The target is an ASCH domain-containing protein from the TACK group of archaea. The site considered here spans helices and neighbouring loops, and the binder is an antibody Fv.

Target sequence: MKVLKFKGKYKSWIISGRKRSTIRMETSLNPGDLVYLEAGEERIGEAIIREVRELSLGEIDDDLAREDGFQSVDDLIDELISIYGDEIFNRRLKLIRFDLIGRD

Starting design: VH: QVQLVQSGAEVKKPGSSVKVSCKASGYTSLGLNIEWVRQAPGQGLEWMGIIRAYIGKADYNQRFKGRVTITADESTSTAYMELSSLRSEDTAVYYCARRFKEDGERKVLWGQGTLVTVSS VL: DIVMTQTPLSLSVTPGQPASISCRSSQSLLDPFFPPELHWYLQKPGQSPQLLIYEVSNRASGVPDRFSGSGSGTDFTLKISRVEAEDVGVYYCMQSKQKPPTFGQGTKLEIK

In silico complex, binder last:
């Protein structure tokens, strides 16, 4: 079973349902995959991948940002720049939507 | 230190257009998102729209019915607001502003304002 | 559009006395995960607006601790514990939860 890793600060966001997606530069995940979620060095539980699709920055609106756990488009973009640098402006990203189905 | 410096005051006739510039001097390279707010004489503040240059997306207050166009030139760190089909009630001070987050704190930087006077 | 209603529209305060400004939104600003997007700005005479309080109760950098914000849902309050001469100007509440962001009418604060 593959492990989907997050920053430690996202643990509480994922558990509460605030964060129900993640945006990555690349992924090998497919819809229907079962994964373990891990934030920092802590396990959260099991999740099912509901959707994987390409995402351009222009598609991001406040609703998508909030699903990802960010209050606004600008907060999400600031985080993506912090993680990935300016490379995000030159390529399409991957949107991964997931449902937490079991807790440790 | 970051500043927003706007173009100078303008006097315009009804039916014409105005284009106000807002230059972000000393800014960090990845955060050119500029909002526009206007204030008619003796009145309150009215949000007009925003440009997020880094994703190439503008959003507008529908009140302006497509009369406003907000753009940015990242190479010069400058945003522009163009208001067309000017009316006397468009006489106002036009502000640019940048909302951002630094060290976990939300901050807002304002331009000095640009007076646009619409008179026949 | 969410209508923001401020009361009073003007107030005159003796230096050193408290002041309180109310802001009411036509729709709830409550969110299950985020603080209400209710902010306070001050526009001093002849100046651009400046952020005082963001997200109900957080003071912006450089804002004195005599300013405080509170509230929830549709009702929000800005308090100044001891008004000083430099506090003169027009105070605006603003919501950014729903587009377009909207401001209250403003409250003019004067020194008596």

The site's helices include the acidic D74, D75, D78 and D86 and the hydrophobic L57, I77, I81 and F89, while its loops include G17, R18, G69, F70 and Q71. Numbering is sequential along each chain, and residues without a heavy-chain or light-chain label belong to the target.

All structures and outcomes here are computational predictions, not measurements. Each variant is compared with its parent, the best design so far.

## Variant 1: heavy-chain R52->K and I55->R

This double variant is predicted to bind the target less avidly than the parent. Heavy-chain R52, in CDR-H2, lies against V73 and forms a salt bridge with D74, whereas lysine only grazes them. At heavy-chain position 55, arginine trades hydrophobic contact with L57 for contact with G58 and a hydrogen bond to the I60 backbone. Either loss could matter, and both replacements are dropped.

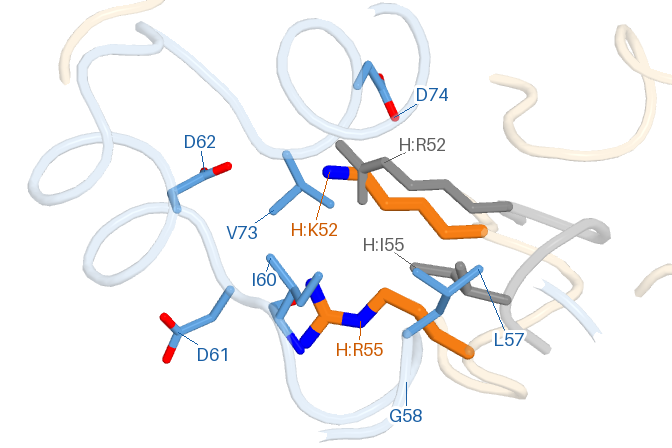
Heavy-chain R52->K and I55->R, with old side chains gray, new ones orange and target residues, including L57 and D74, blue. Here and below, any dashes link polar atoms that lie close in one sampled model; the discussion ignores those that don't recur across predictions.

## Variant 2: light-chain F34->K

With lysine here, predicted binding deteriorates sharply. Light-chain F34, in CDR-L1, nestles among R18, R66, G69, F70 and Q71. The variant cannot be placed reliably on the target, so its contacts are unknown, but losing the ring and bringing a positive charge toward two arginines are plausible costs.

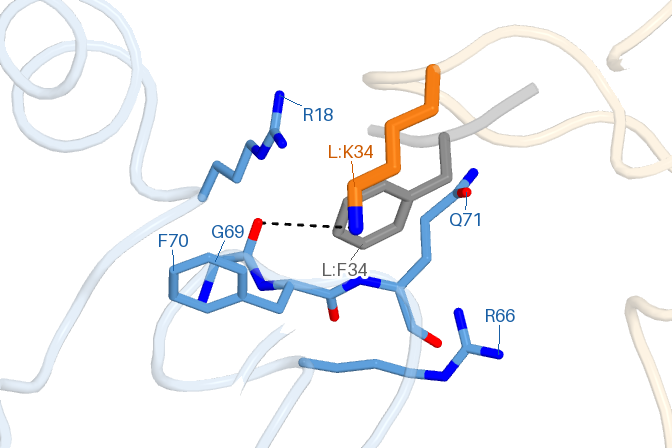
Light-chain F34->K, with target R18, R66 and F70.

## Variant 3: light-chain F34->N

In silico, this variant's affinity falls far below the parent's. Again no dependable model of the complex emerges. Asparagine is neutral, which suggests that losing the broad aromatic surface is damaging even without charge repulsion.

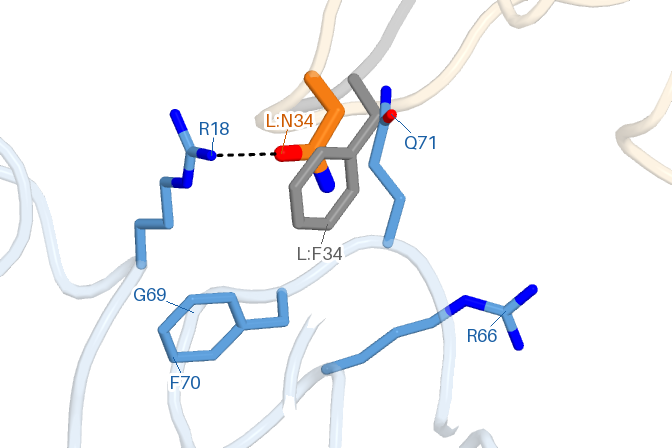
Light-chain F34->N, with target R18, F70 and Q71.

## Variant 4: light-chain F33->N

This variant is predicted to be about as good a binder as the parent, which is kept. Light-chain F33 rests on S16, G17 and R18, while asparagine merely brushes R18. Elsewhere, heavy-chain K101 gains a salt bridge with D75 and heavy-chain R106 loses its hydrogen bond to Q71. This ring seems to matter less than its neighbour, though the rearrangement may mask a cost.

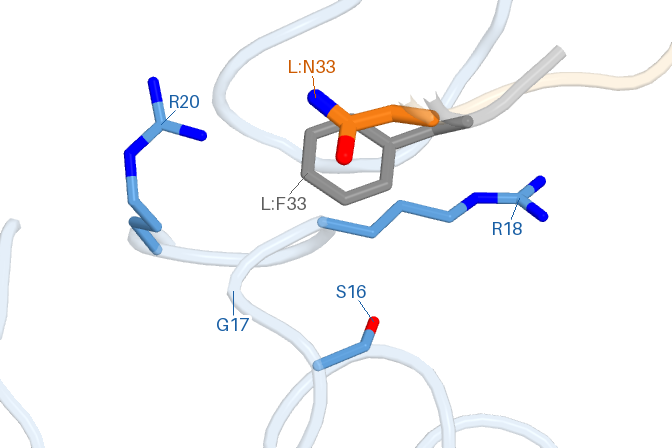
Light-chain F33->N, with target S16, G17 and R18.

## Variant 5: heavy-chain R52->N

This variant is predicted to bind less avidly than the parent. The short, neutral asparagine hardly reaches V73 and cannot keep the salt bridge with D74, which also loses its hydrogen bond from heavy-chain Y54. Together with variant 1, this suggests that D74 is best met by arginine's long reach and charged guanidinium group.

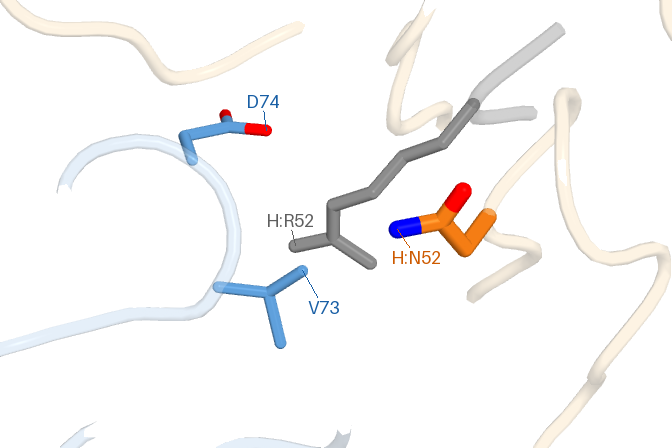
Heavy-chain R52->N, with target V73 and D74.

## Variant 6: light-chain E37->S

Predicted binding improves with this CDR-L1 replacement, and the variant becomes the parent. Serine keeps the glutamate's hydrogen bond to Q71 but gives up its salt bridge with R66. Meanwhile, the heavy-chain K101 backbone gains a hydrogen bond to D78, and heavy-chain Y54 loses one to D74. These contacts do not clearly explain the gain, although shedding negative charge may help at an acidic site.

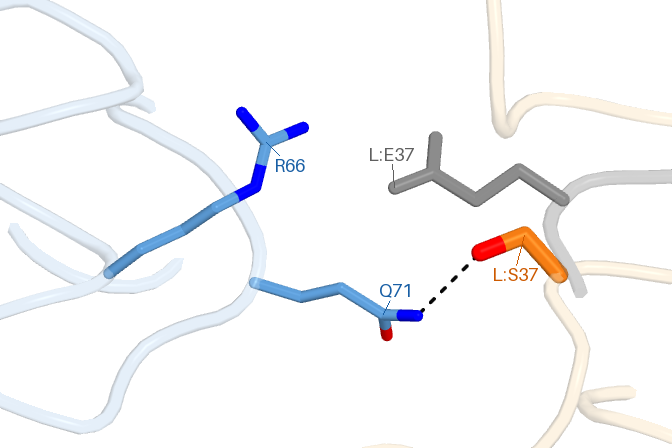
Light-chain E37->S, with target R66 and Q71.

## Variant 7: heavy-chain L30->I

Computed affinity declines relative to the new parent. Leucine at this CDR-H1 position leans on F89, whereas isoleucine contacts I81 and D86 instead. The two are equal in size but branch differently, so leucine's shape may fit F89 better. New hydrogen bonds from heavy-chain Y54 and heavy-chain K57 apparently do not compensate.

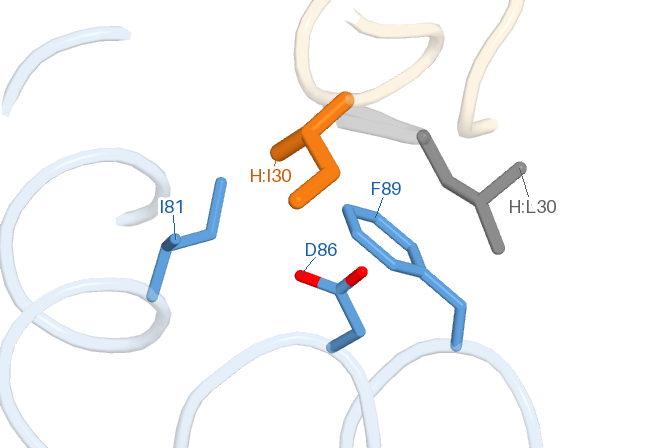
Heavy-chain L30->I, with target I81, D86 and F89.

## Variant 8: heavy-chain N33->R

This variant is predicted to be a better binder than the parent and takes its place. The CDR-H1 asparagine offers a hydrogen bond to D74. Arginine lies along D74 and forms salt bridges with both it and D78. These aspartates sit about a helical turn apart, and a long cationic side chain spanning them probably accounts for the gain.

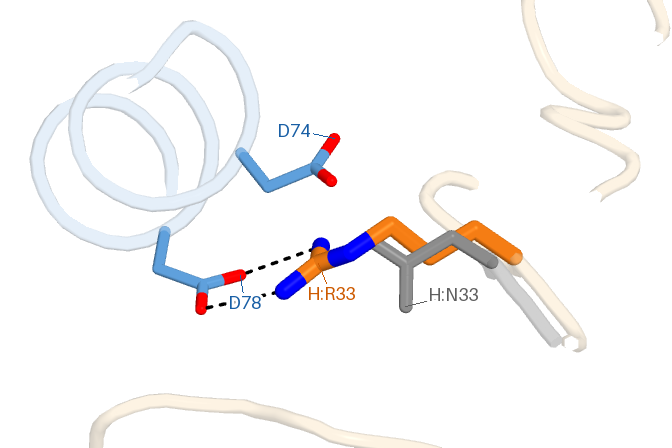
Heavy-chain N33->R, with target D74 and D78.

## Variant 9: light-chain F34->D

The aspartate variant is expected to bind less avidly than the parent. It forms a salt bridge with R18 and still touches Q71, but the ring's contacts with R66, G69 and F70 vanish, and light-chain F33 leaves G17. A complementary charge seems a poor substitute for that packing.

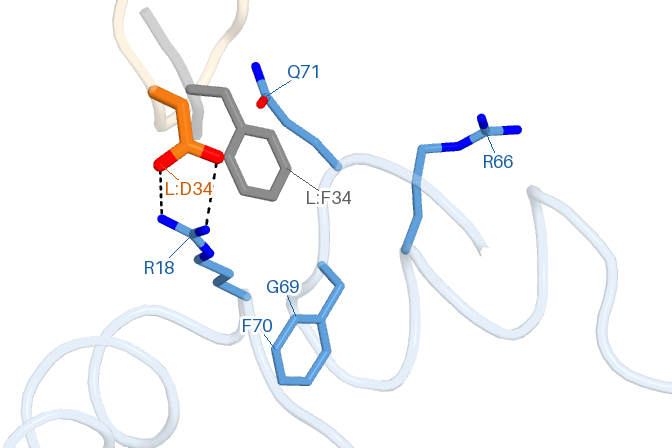
Light-chain F34->D, with target R18, R66 and Q71.

## Variant 10: heavy-chain G31->L

Predicted binding stays essentially unchanged, so the parent remains. The CDR-H1 glycine only skims I81 and F89, and leucine finds no lasting partner. Heavy-chain L32 settles against I81 and F89, while the heavy-chain L30 backbone loses a hydrogen bond to D86. These shifts may roughly cancel.

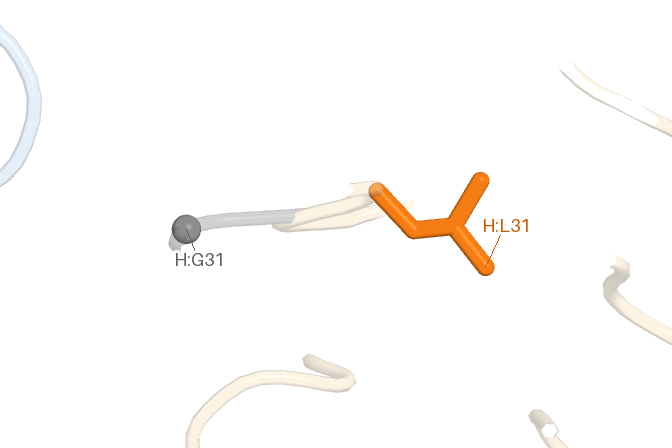
Heavy-chain G31->L, with the old binder overlaid on the new pose and no target residue near enough to draw.

## Variant 11: heavy-chain K101->R and light-chain P32->R

In silico, affinity improves over the parent, and both replacements are carried forward. In CDR-H3, heavy-chain R101 keeps the backbone hydrogen bond to D78 and adds packing and a salt bridge with D75. Light-chain position 32 has no stable target contact before or after. Q71 exchanges a hydrogen bond from heavy-chain R106 for one from the light-chain P35 backbone, and light-chain E55 now sits near D75. The new salt bridge is a plausible cause, but neither replacement is tested alone.

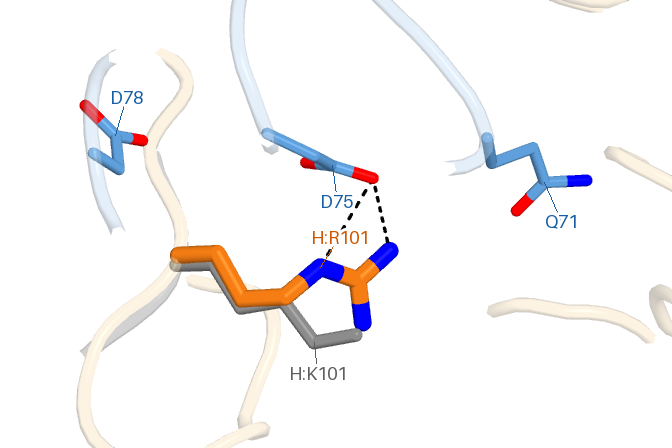
Heavy-chain K101->R, with target Q71, D75 and D78.

## Variant 12: light-chain E55->L

This variant is predicted to be a worse binder than the parent. The CDR-L2 glutamate lies near the like-charged D75, and leucine removes that apparent repulsion while making only glancing contact with Q71. However, hydrogen bonds from heavy-chain S29 and heavy-chain L30 to D86 disappear, as does the packing of heavy-chain R101 against D75. These losses may outweigh the gains, which include a salt bridge from heavy-chain R99 to D74.

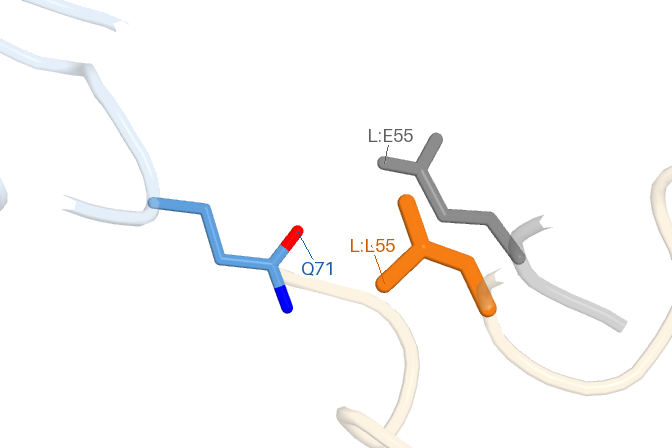
Light-chain E55->L, with target Q71.

## Variant 13: heavy-chain Y54->N and R106->N

For this pair, predicted binding deteriorates greatly. Heavy-chain Y54 covers I77 and F89, but asparagine retains only F89. In CDR-H3, replacing heavy-chain R106 removes a salt bridge with D75 and leaves no persistent contact. The CDR-H1 hydrogen bonds to D86 also go. Hydrophobic cover and charge pairing are reduced together, so their shares of the cost cannot be separated.

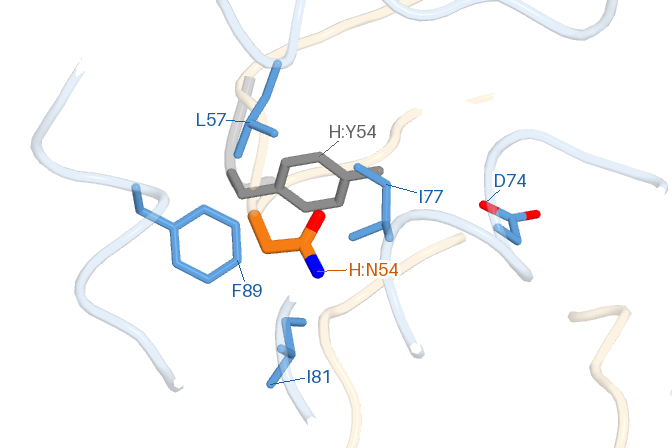
Heavy-chain Y54->N, with target I77, I81 and F89.

## Variant 14: heavy-chain A58->T and R101->K

Modelled affinity declines relative to the parent. Heavy-chain position 58 does not steadily engage the target with either residue. Lysine at heavy-chain position 101 loses the arginine's bonds to D75 and D78, and the CDR-H1 contacts with D86 are lost too. This agrees with variant 11 in suggesting a preference for arginine, though the threonine could act indirectly.

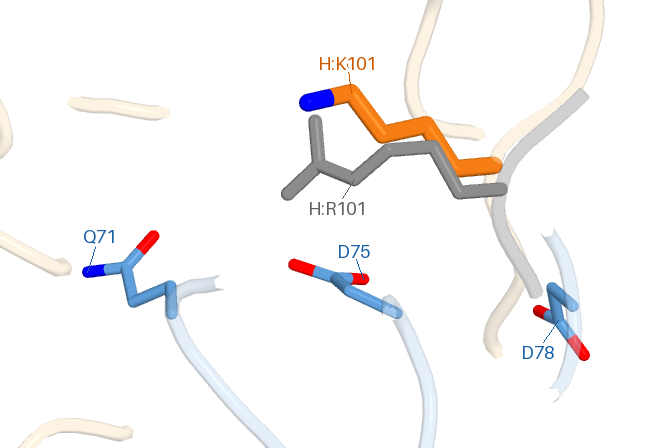
Heavy-chain R101->K, with target Q71, D75 and D78.

## Variant 15: light-chain F34->N

Made in the current parent, this replacement is predicted to give a worse binder. Asparagine forms a hydrogen bond to R18 and touches Q71, but lacks the ring's contacts with R66, G69 and F70. The computed penalty is milder than in variant 3, perhaps because the rest of the interface now holds the pose better.

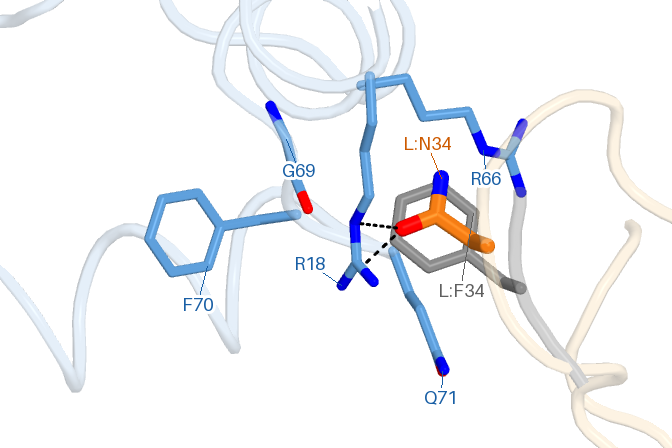
Light-chain F34->N, with target R18, G69 and Q71.

## What the target wants

The best design is variant 11, which is predicted to bind far better than the start and has a confidently modelled interface. It carries heavy-chain N33->R and K101->R with light-chain P32->R and E37->S.

Final design: VH: QVQLVQSGAEVKKPGSSVKVSCKASGYTSLGLRIEWVRQAPGQGLEWMGIIRAYIGKADYNQRFKGRVTITADESTSTAYMELSSLRSEDTAVYYCARRFREDGERKVLWGQGTLVTVSS VL: DIVMTQTPLSLSVTPGQPASISCRSSQSLLDRFFPPSLHWYLQKPGQSPQLLIYEVSNRASGVPDRFSGSGSGTDFTLKISRVEAEDVGVYYCMQSKQKPPTFGQGTKLEIK

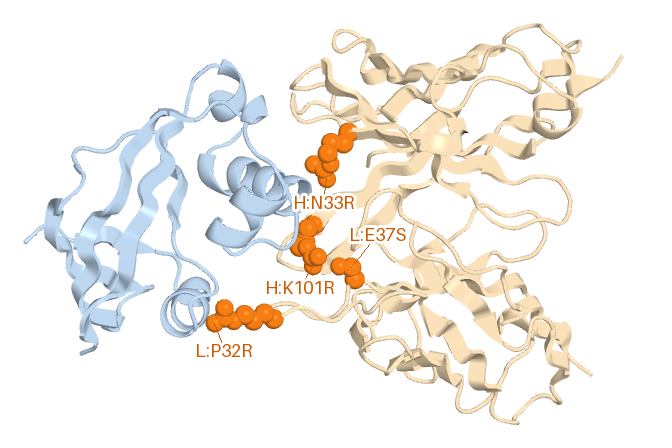
The final complex, with the target pale blue, the binder pale orange and side chains that differ from the start as orange spheres.

The predictions favor arginines facing D74, D75 and D78. Single replacements support this at heavy-chain positions 33 and 52, while the evidence at heavy-chain positions 101 and 106 comes from paired ones. They also favor phenylalanine at light-chain position 34, leucine at heavy-chain position 30 against F89, and a small polar serine at light-chain position 37 beside Q71. Less certainly, they favor keeping the aromatic heavy-chain Y54 and hydrophobic heavy-chain I55 over I77, F89 and L57.

Light-chain position 33 and heavy-chain position 31 each tolerate the one replacement tried. The predictions argue against polar or charged substitutes for light-chain F34, against shortening the interface arginines, and against replacing light-chain E55 with leucine merely because its charge looks misplaced.